Interviewer: The target is a JAB domain-containing protein from Alphaproteobacteria, or possibly one domain of it: MQPLIDLYLEGHTVERCGFIFRDGSIVEIDNVHSEPERGFRMDPKQILEHVDNPDLVGTWHTHPGGDPNLSQEDYAGFLSWPHLEHHIVGELRGTPTVESFVIDNGLVLKK

The starting binder is a nanobody, numbered sequentially along its chain: QVQLQESGGGLVQAGGSLRLSCAASGRTEYVFIMGWFRQAPGKEREFVAAINTRSGYTYDADSVKGRFAISRDNAKNTVYLQMNSLKPEDTAVYYCAAGEGFPFGSTNDKDNYWGQGTQVTVSS

Where does it sit?

Designer: Every structure and outcome here is computed, not measured. Binder Phe102, in CDR3, nestles among target Phe40, Met42, Gly77, Phe78, Trp81 and His86. In CDR1, Tyr30 and Phe32 cover the target helix bearing Pro44 and Leu48, while CDR2 reaches target Val51, Asp52 and the stretch from Leu79 to His83.

Interviewer: What do S55F in CDR2 and S106T in CDR3 do?

Designer: Predicted affinity increases greatly, making this mutant the running best. Where serine met only target His83, Phe55 also reaches Val51, plausibly burying more nonpolar surface. Ser106 had no lasting contact and Thr106 merely grazes target Glu73, so the ring looks the likelier contributor, though the changes come together.

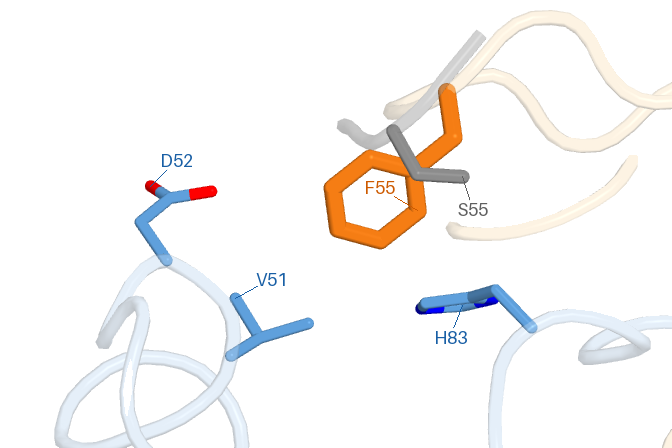
S55F beside target Val51, Asp52 and His83, with the old side chain gray, the new one orange and target residues blue. Here and below, any dashes link polar atoms that lie close in one sampled model; the text counts only contacts that most of the models share.

Interviewer: How about Y30F, R54H, Y57V and P103E?

Designer: They are computed to be unfavorable, and are dropped. Phe30 keeps tyrosine's contacts, but His54 lacks arginine's salt bridge to target Asp52, and Val57 loses target His83. Glu103 trades target Phe40 and Arg41 for Glu73, setting acid beside acid. Any of these could contribute.

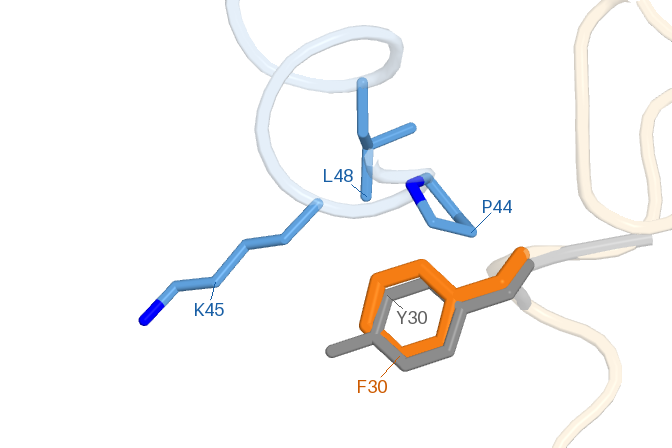
Y30F with target Pro44, Lys45 and Leu48.

Interviewer: And Y30D, G101H, F102M and P103L?

Designer: This mutant scores below the running best and docks differently. Asp30 leaves the target helix for Arg93, His101 meets target Gly66, Asp67 and Glu91, and Leu103 finds no stable partner. Met102 abandons the aromatic pocket for a backbone hydrogen bond with target Gly65. These new contacts apparently cannot replace the old site.

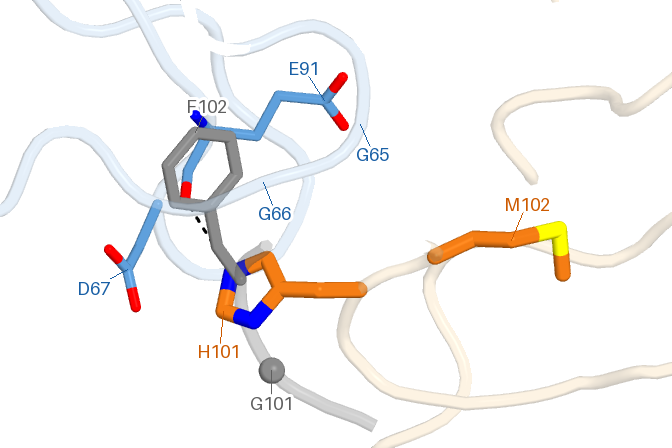
F102M and G101H, with the designs superimposed, near target Gly65, Gly66, Asp67 and Glu91.

Interviewer: What comes of I33Q, R54H, P103T and D111Q?

Designer: The set is predicted to be beneficial and becomes the running best. His54 and Gln111 replace salt bridges with hydrogen bonds to target Asp52 and Arg41, respectively, and Gln111 adds target His33. Thr103 shifts from target Phe40 and Arg41 to Gly77, while Gln33 lies more loosely on target Ser80 than isoleucine did. Binder Phe32 and Phe55 both pick up target Trp81, which may help, but no single change can take the credit.

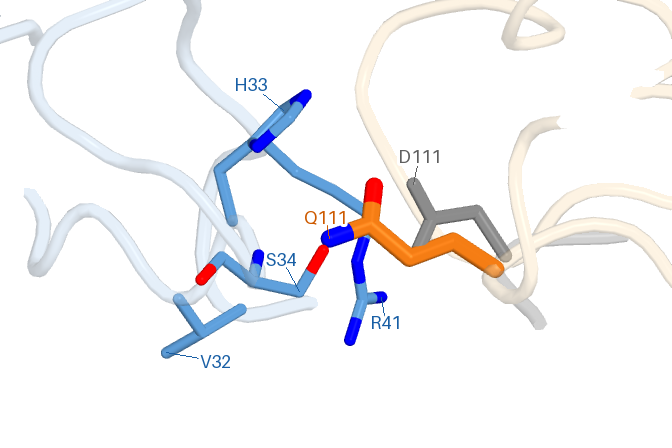
D111Q with target Val32, His33, Ser34 and Arg41.

Interviewer: What about Y30G, F55S, F102L and Q111D?

Designer: Predicted affinity decreases sharply. Gly30 hardly reaches the target helix, Ser55 loses target Val51, Trp81 and His83, and Leu102 gives up target Thr59, Gly77, Phe78 and His86. Asp111 restores the salt bridge to target Arg41, but that seems poor compensation for removing so much aromatic surface.

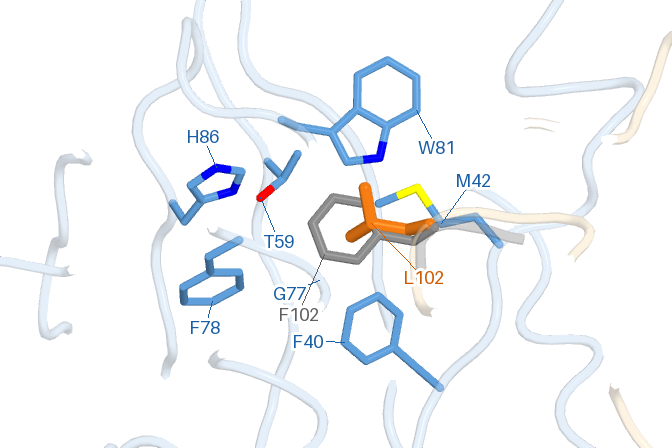
F102L among target Phe40, Met42, Thr59, Gly77, Phe78, Trp81 and His86.

Interviewer: How do F32E, E100Q, F102L and T103I fare?

Designer: They are predicted to be strongly deleterious, and no reliable docking emerges, so there are no new contacts to read. In the running best, Phe32 lies on target Pro44, Ile47, Leu48 and Trp81. A carboxylate would suit that greasy patch poorly, especially with a smaller residue at binder position 102, but this is inference.

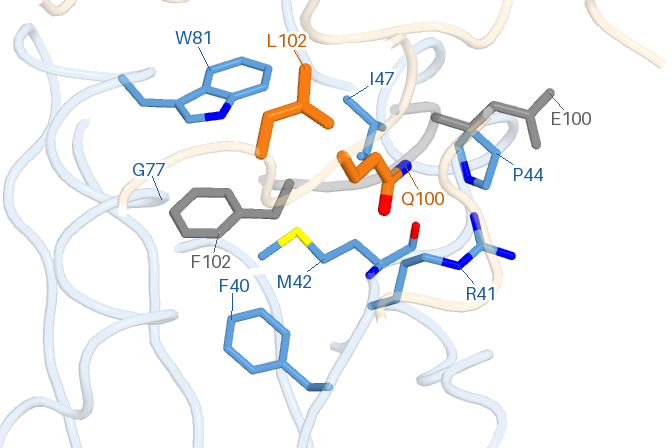
F102L and E100Q, overlaid on the earlier pose, with target Phe40, Arg41, Met42, Pro44, Ile47, Gly77 and Trp81.

Interviewer: What does Y57F do in CDR2?

Designer: It is predicted to be neutral, so tyrosine stays. Phenylalanine rests on target Pro82 and His83 just as tyrosine does, suggesting that the hydroxyl adds little.

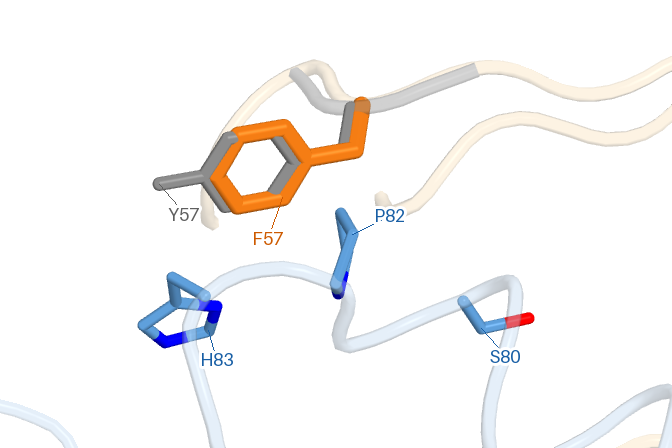
Y57F with target Ser80, Pro82 and His83.

Interviewer: And Y57I?

Designer: That mutant scores far below the running best. Isoleucine keeps target Pro82 but loses His83. As this is the only change, the position clearly matters in the model. A flat ring probably covers this target loop better than a branched aliphatic side chain.

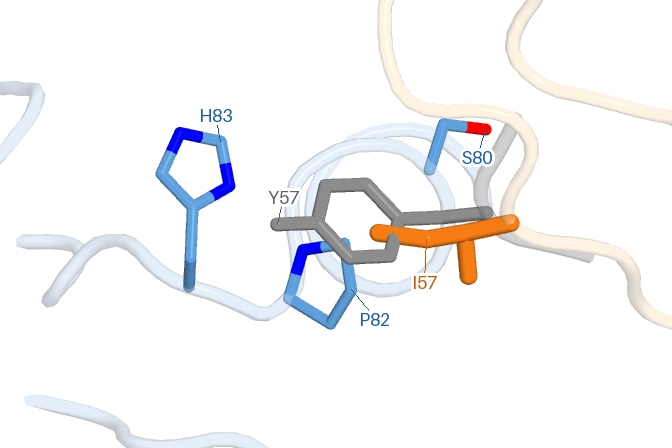
Y57I with target Ser80, Pro82 and His83.

Interviewer: What happens with F32L and F102L?

Designer: Predicted affinity decreases. Leu32 holds target Ile47 and Leu48 but lets go of Pro44 and Trp81. Leu102 retains target Met42, Thr59 and Trp81 while losing Phe40, Gly77, Phe78 and His86. Greasiness alone seems insufficient without the reach of the rings, although the pair's effects cannot be separated.

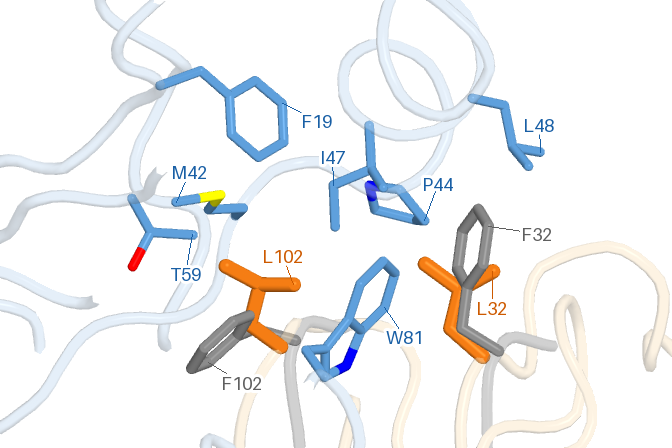
F102L and F32L with target Phe19, Met42, Pro44, Ile47, Leu48, Thr59 and Trp81.

Interviewer: What about Q111D by itself?

Designer: Predicted affinity is essentially unchanged, and glutamine stays. Aspartate forms a salt bridge with target Arg41 and a hydrogen bond with Ser34, but gives up target His33. The two polar arrangements seem interchangeable, so the earlier gain that included D111Q probably owes more to the other changes.

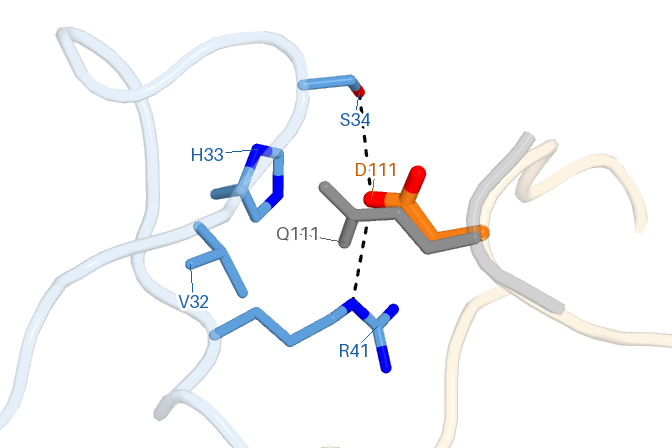
Q111D with target Val32, His33, Ser34 and Arg41.

Interviewer: How does Y59W in CDR2 compare?

Designer: It is computed to be favorable and joins the running best. Tryptophan loses tyrosine's contact with target Ala76, including a hydrogen bond to its backbone, but stays against Leu79 and Ser80. The broader ring may cover them better. Binder Gln33 also gains a hydrogen bond to target Ser80, and binder Glu100 a salt bridge to target Arg41, so some benefit could be indirect.

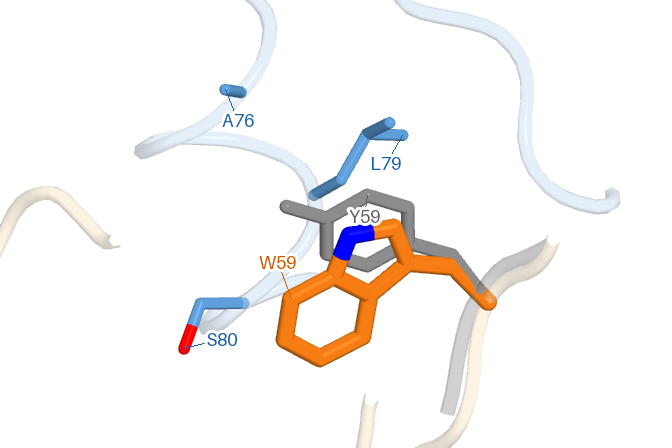
Y59W with target Ala76, Leu79 and Ser80.

Interviewer: And H54Q with F102Y?

Designer: The pair is predicted to be deleterious. Gln54 keeps target Val51 but loses histidine's hydrogen bond to Asp52. Tyr102 preserves phenylalanine's contacts and adds a hydrogen bond to target His86. Either the lost bond or the cost of burying a hydroxyl could explain the result.

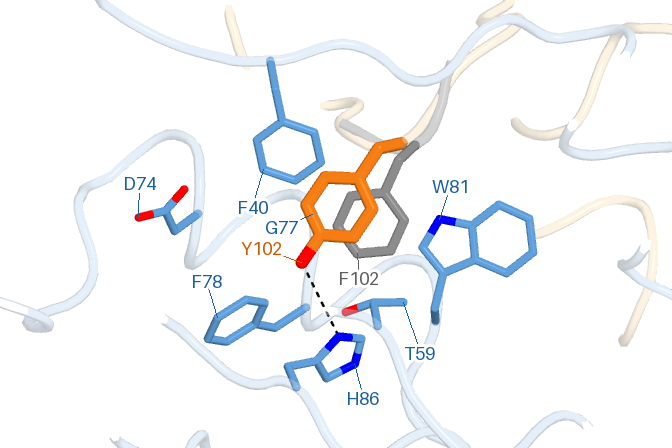
F102Y among target Phe40, Thr59, Asp74, Gly77, Phe78, Trp81 and His86.

Interviewer: What do Y57R and G101R give?

Designer: They are computed to be highly unfavorable, with no trustworthy placement of the nanobody. Arg57 removes the ring from target Pro82 and His83. Binder Gly101 sits close to target Arg41, Met42, Ile47 and Trp81, where an arginine might bring both crowding and charge repulsion.

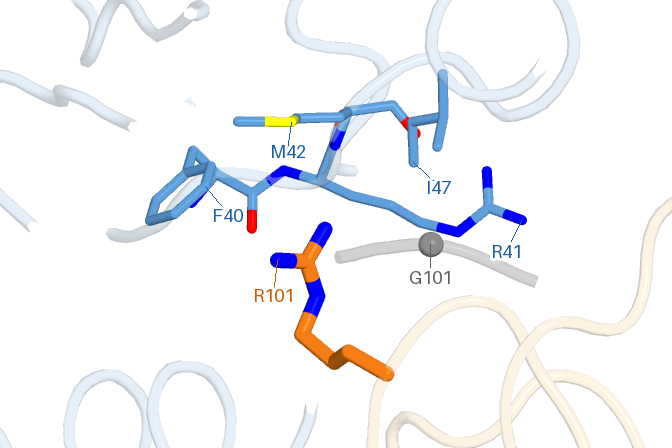
G101R, overlaid on the earlier pose, with target Phe40, Arg41, Met42 and Ile47.

Interviewer: How about Y30P and F32V in CDR1?

Designer: Predicted affinity decreases steeply, and the binding geometry is too uncertain to interpret. Both rings that covered target Pro44 and Leu48 are gone, and proline may also reshape the binder's loop.

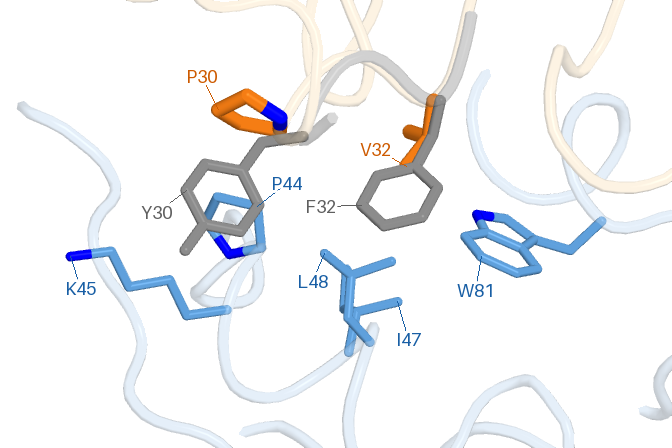
F32V and Y30P with target Pro44, Lys45, Ile47, Leu48 and Trp81.

Interviewer: What does G101I do in CDR3?

Designer: It is predicted to be severely deleterious. The nanobody shifts, and Ile101 makes no lasting contact where glycine skimmed the target. Binder Phe102 loses target Phe40 and Met42, and binder Trp59 loses target Leu79. Glycine's small size or backbone freedom probably lets its neighbor seat properly, which fits the poor showing of the histidine and arginine mutants too.

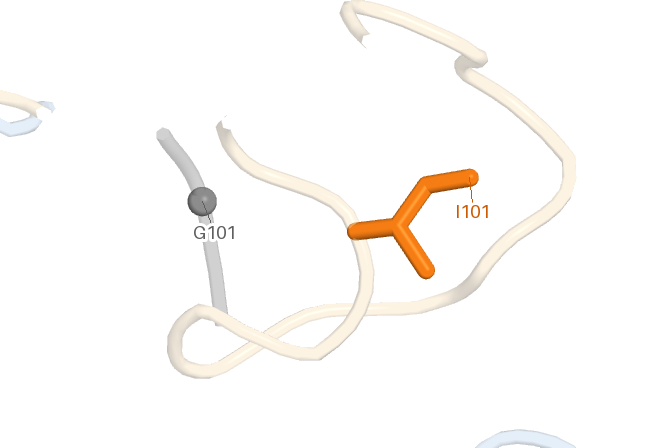
G101I, with the designs superimposed and no target residue near enough to draw.

Interviewer: And F32V together with Y57I?

Designer: This mutant scores far below the running best. Val32 loses target Pro44 and only brushes Ile47, Leu48 and Trp81. Ile57 reaches both target Pro82 and His83 this time, so losing His83 may not be the whole explanation for isoleucine's earlier cost. Touching the same residues need not mean fitting them equally well.

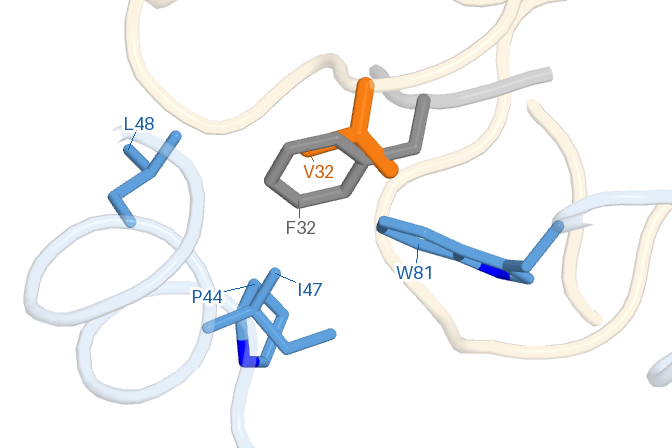
F32V with target Pro44, Ile47, Leu48 and Trp81.

Interviewer: What about Q33W, Y57W, T103K and K110R?

Designer: Together they are computed to be very unfavorable, and no dependable complex emerges. Trp33 cannot reproduce glutamine's hydrogen bond to target Ser80 in the same way, Trp57 may be too bulky, and Lys103 might crowd target Glu73 and Gly77, where threonine sits. Binder Lys110 had no regular partner to lose. The cause remains unresolved.

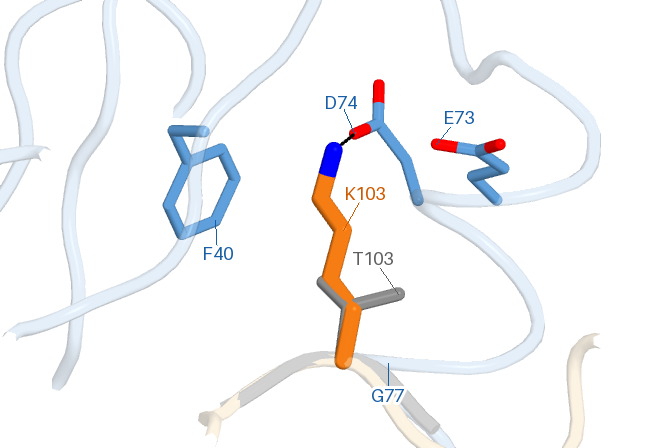
T103K with target Phe40, Glu73, Asp74 and Gly77.

Interviewer: Which design is best overall?

Designer: The one carrying I33Q, R54H, S55F, Y59W, P103T, S106T and D111Q. It scores far above the start, and its interface is predicted with confidence.

Its sequence is: QVQLQESGGGLVQAGGSLRLSCAASGRTEYVFQMGWFRQAPGKEREFVAAINTHFGYTWDADSVKGRFAISRDNAKNTVYLQMNSLKPEDTAVYYCAAGEGFTFGTTNDKQNYWGQGTQVTVSS

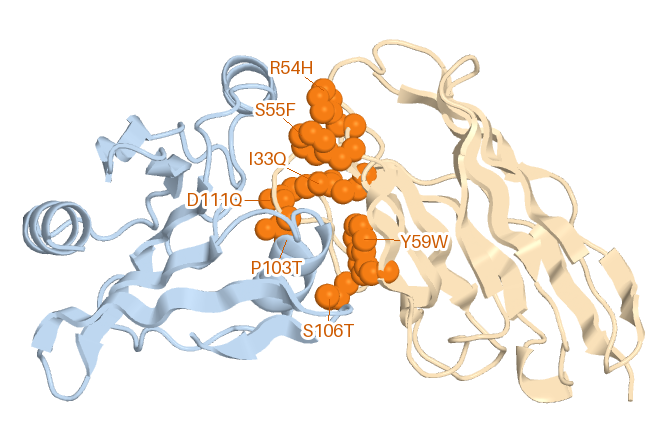
The whole final complex, with the target pale blue, the binder pale orange and side chains that differ from the start as orange spheres.

Interviewer: What does this target want from a binder?

Designer: The predictions favor aromatic coverage around target Trp81. Binder Phe102 fills the pocket, with glycine beside it at 101, while Tyr30 and Phe32 cover the helix around target Pro44 and Leu48. In CDR2, they favor Phe55 across target Val51 and His83, tyrosine or phenylalanine at 57 on target Pro82 and His83, and Trp59 against target Leu79 and Ser80.

Polar partners line the edge: binder Gln33 for target Ser80, His54 for target Asp52, and Glu100 plus either glutamine or aspartate at 111 for target Arg41. The predictions argue against bulk at binder position 101 and an aliphatic residue at 57. They also disfavor replacing the rings at 30, 32 and 102 with smaller or charged side chains, though that evidence comes from combined changes. An added salt bridge or hydrogen bond does not appear to make up for lost packing.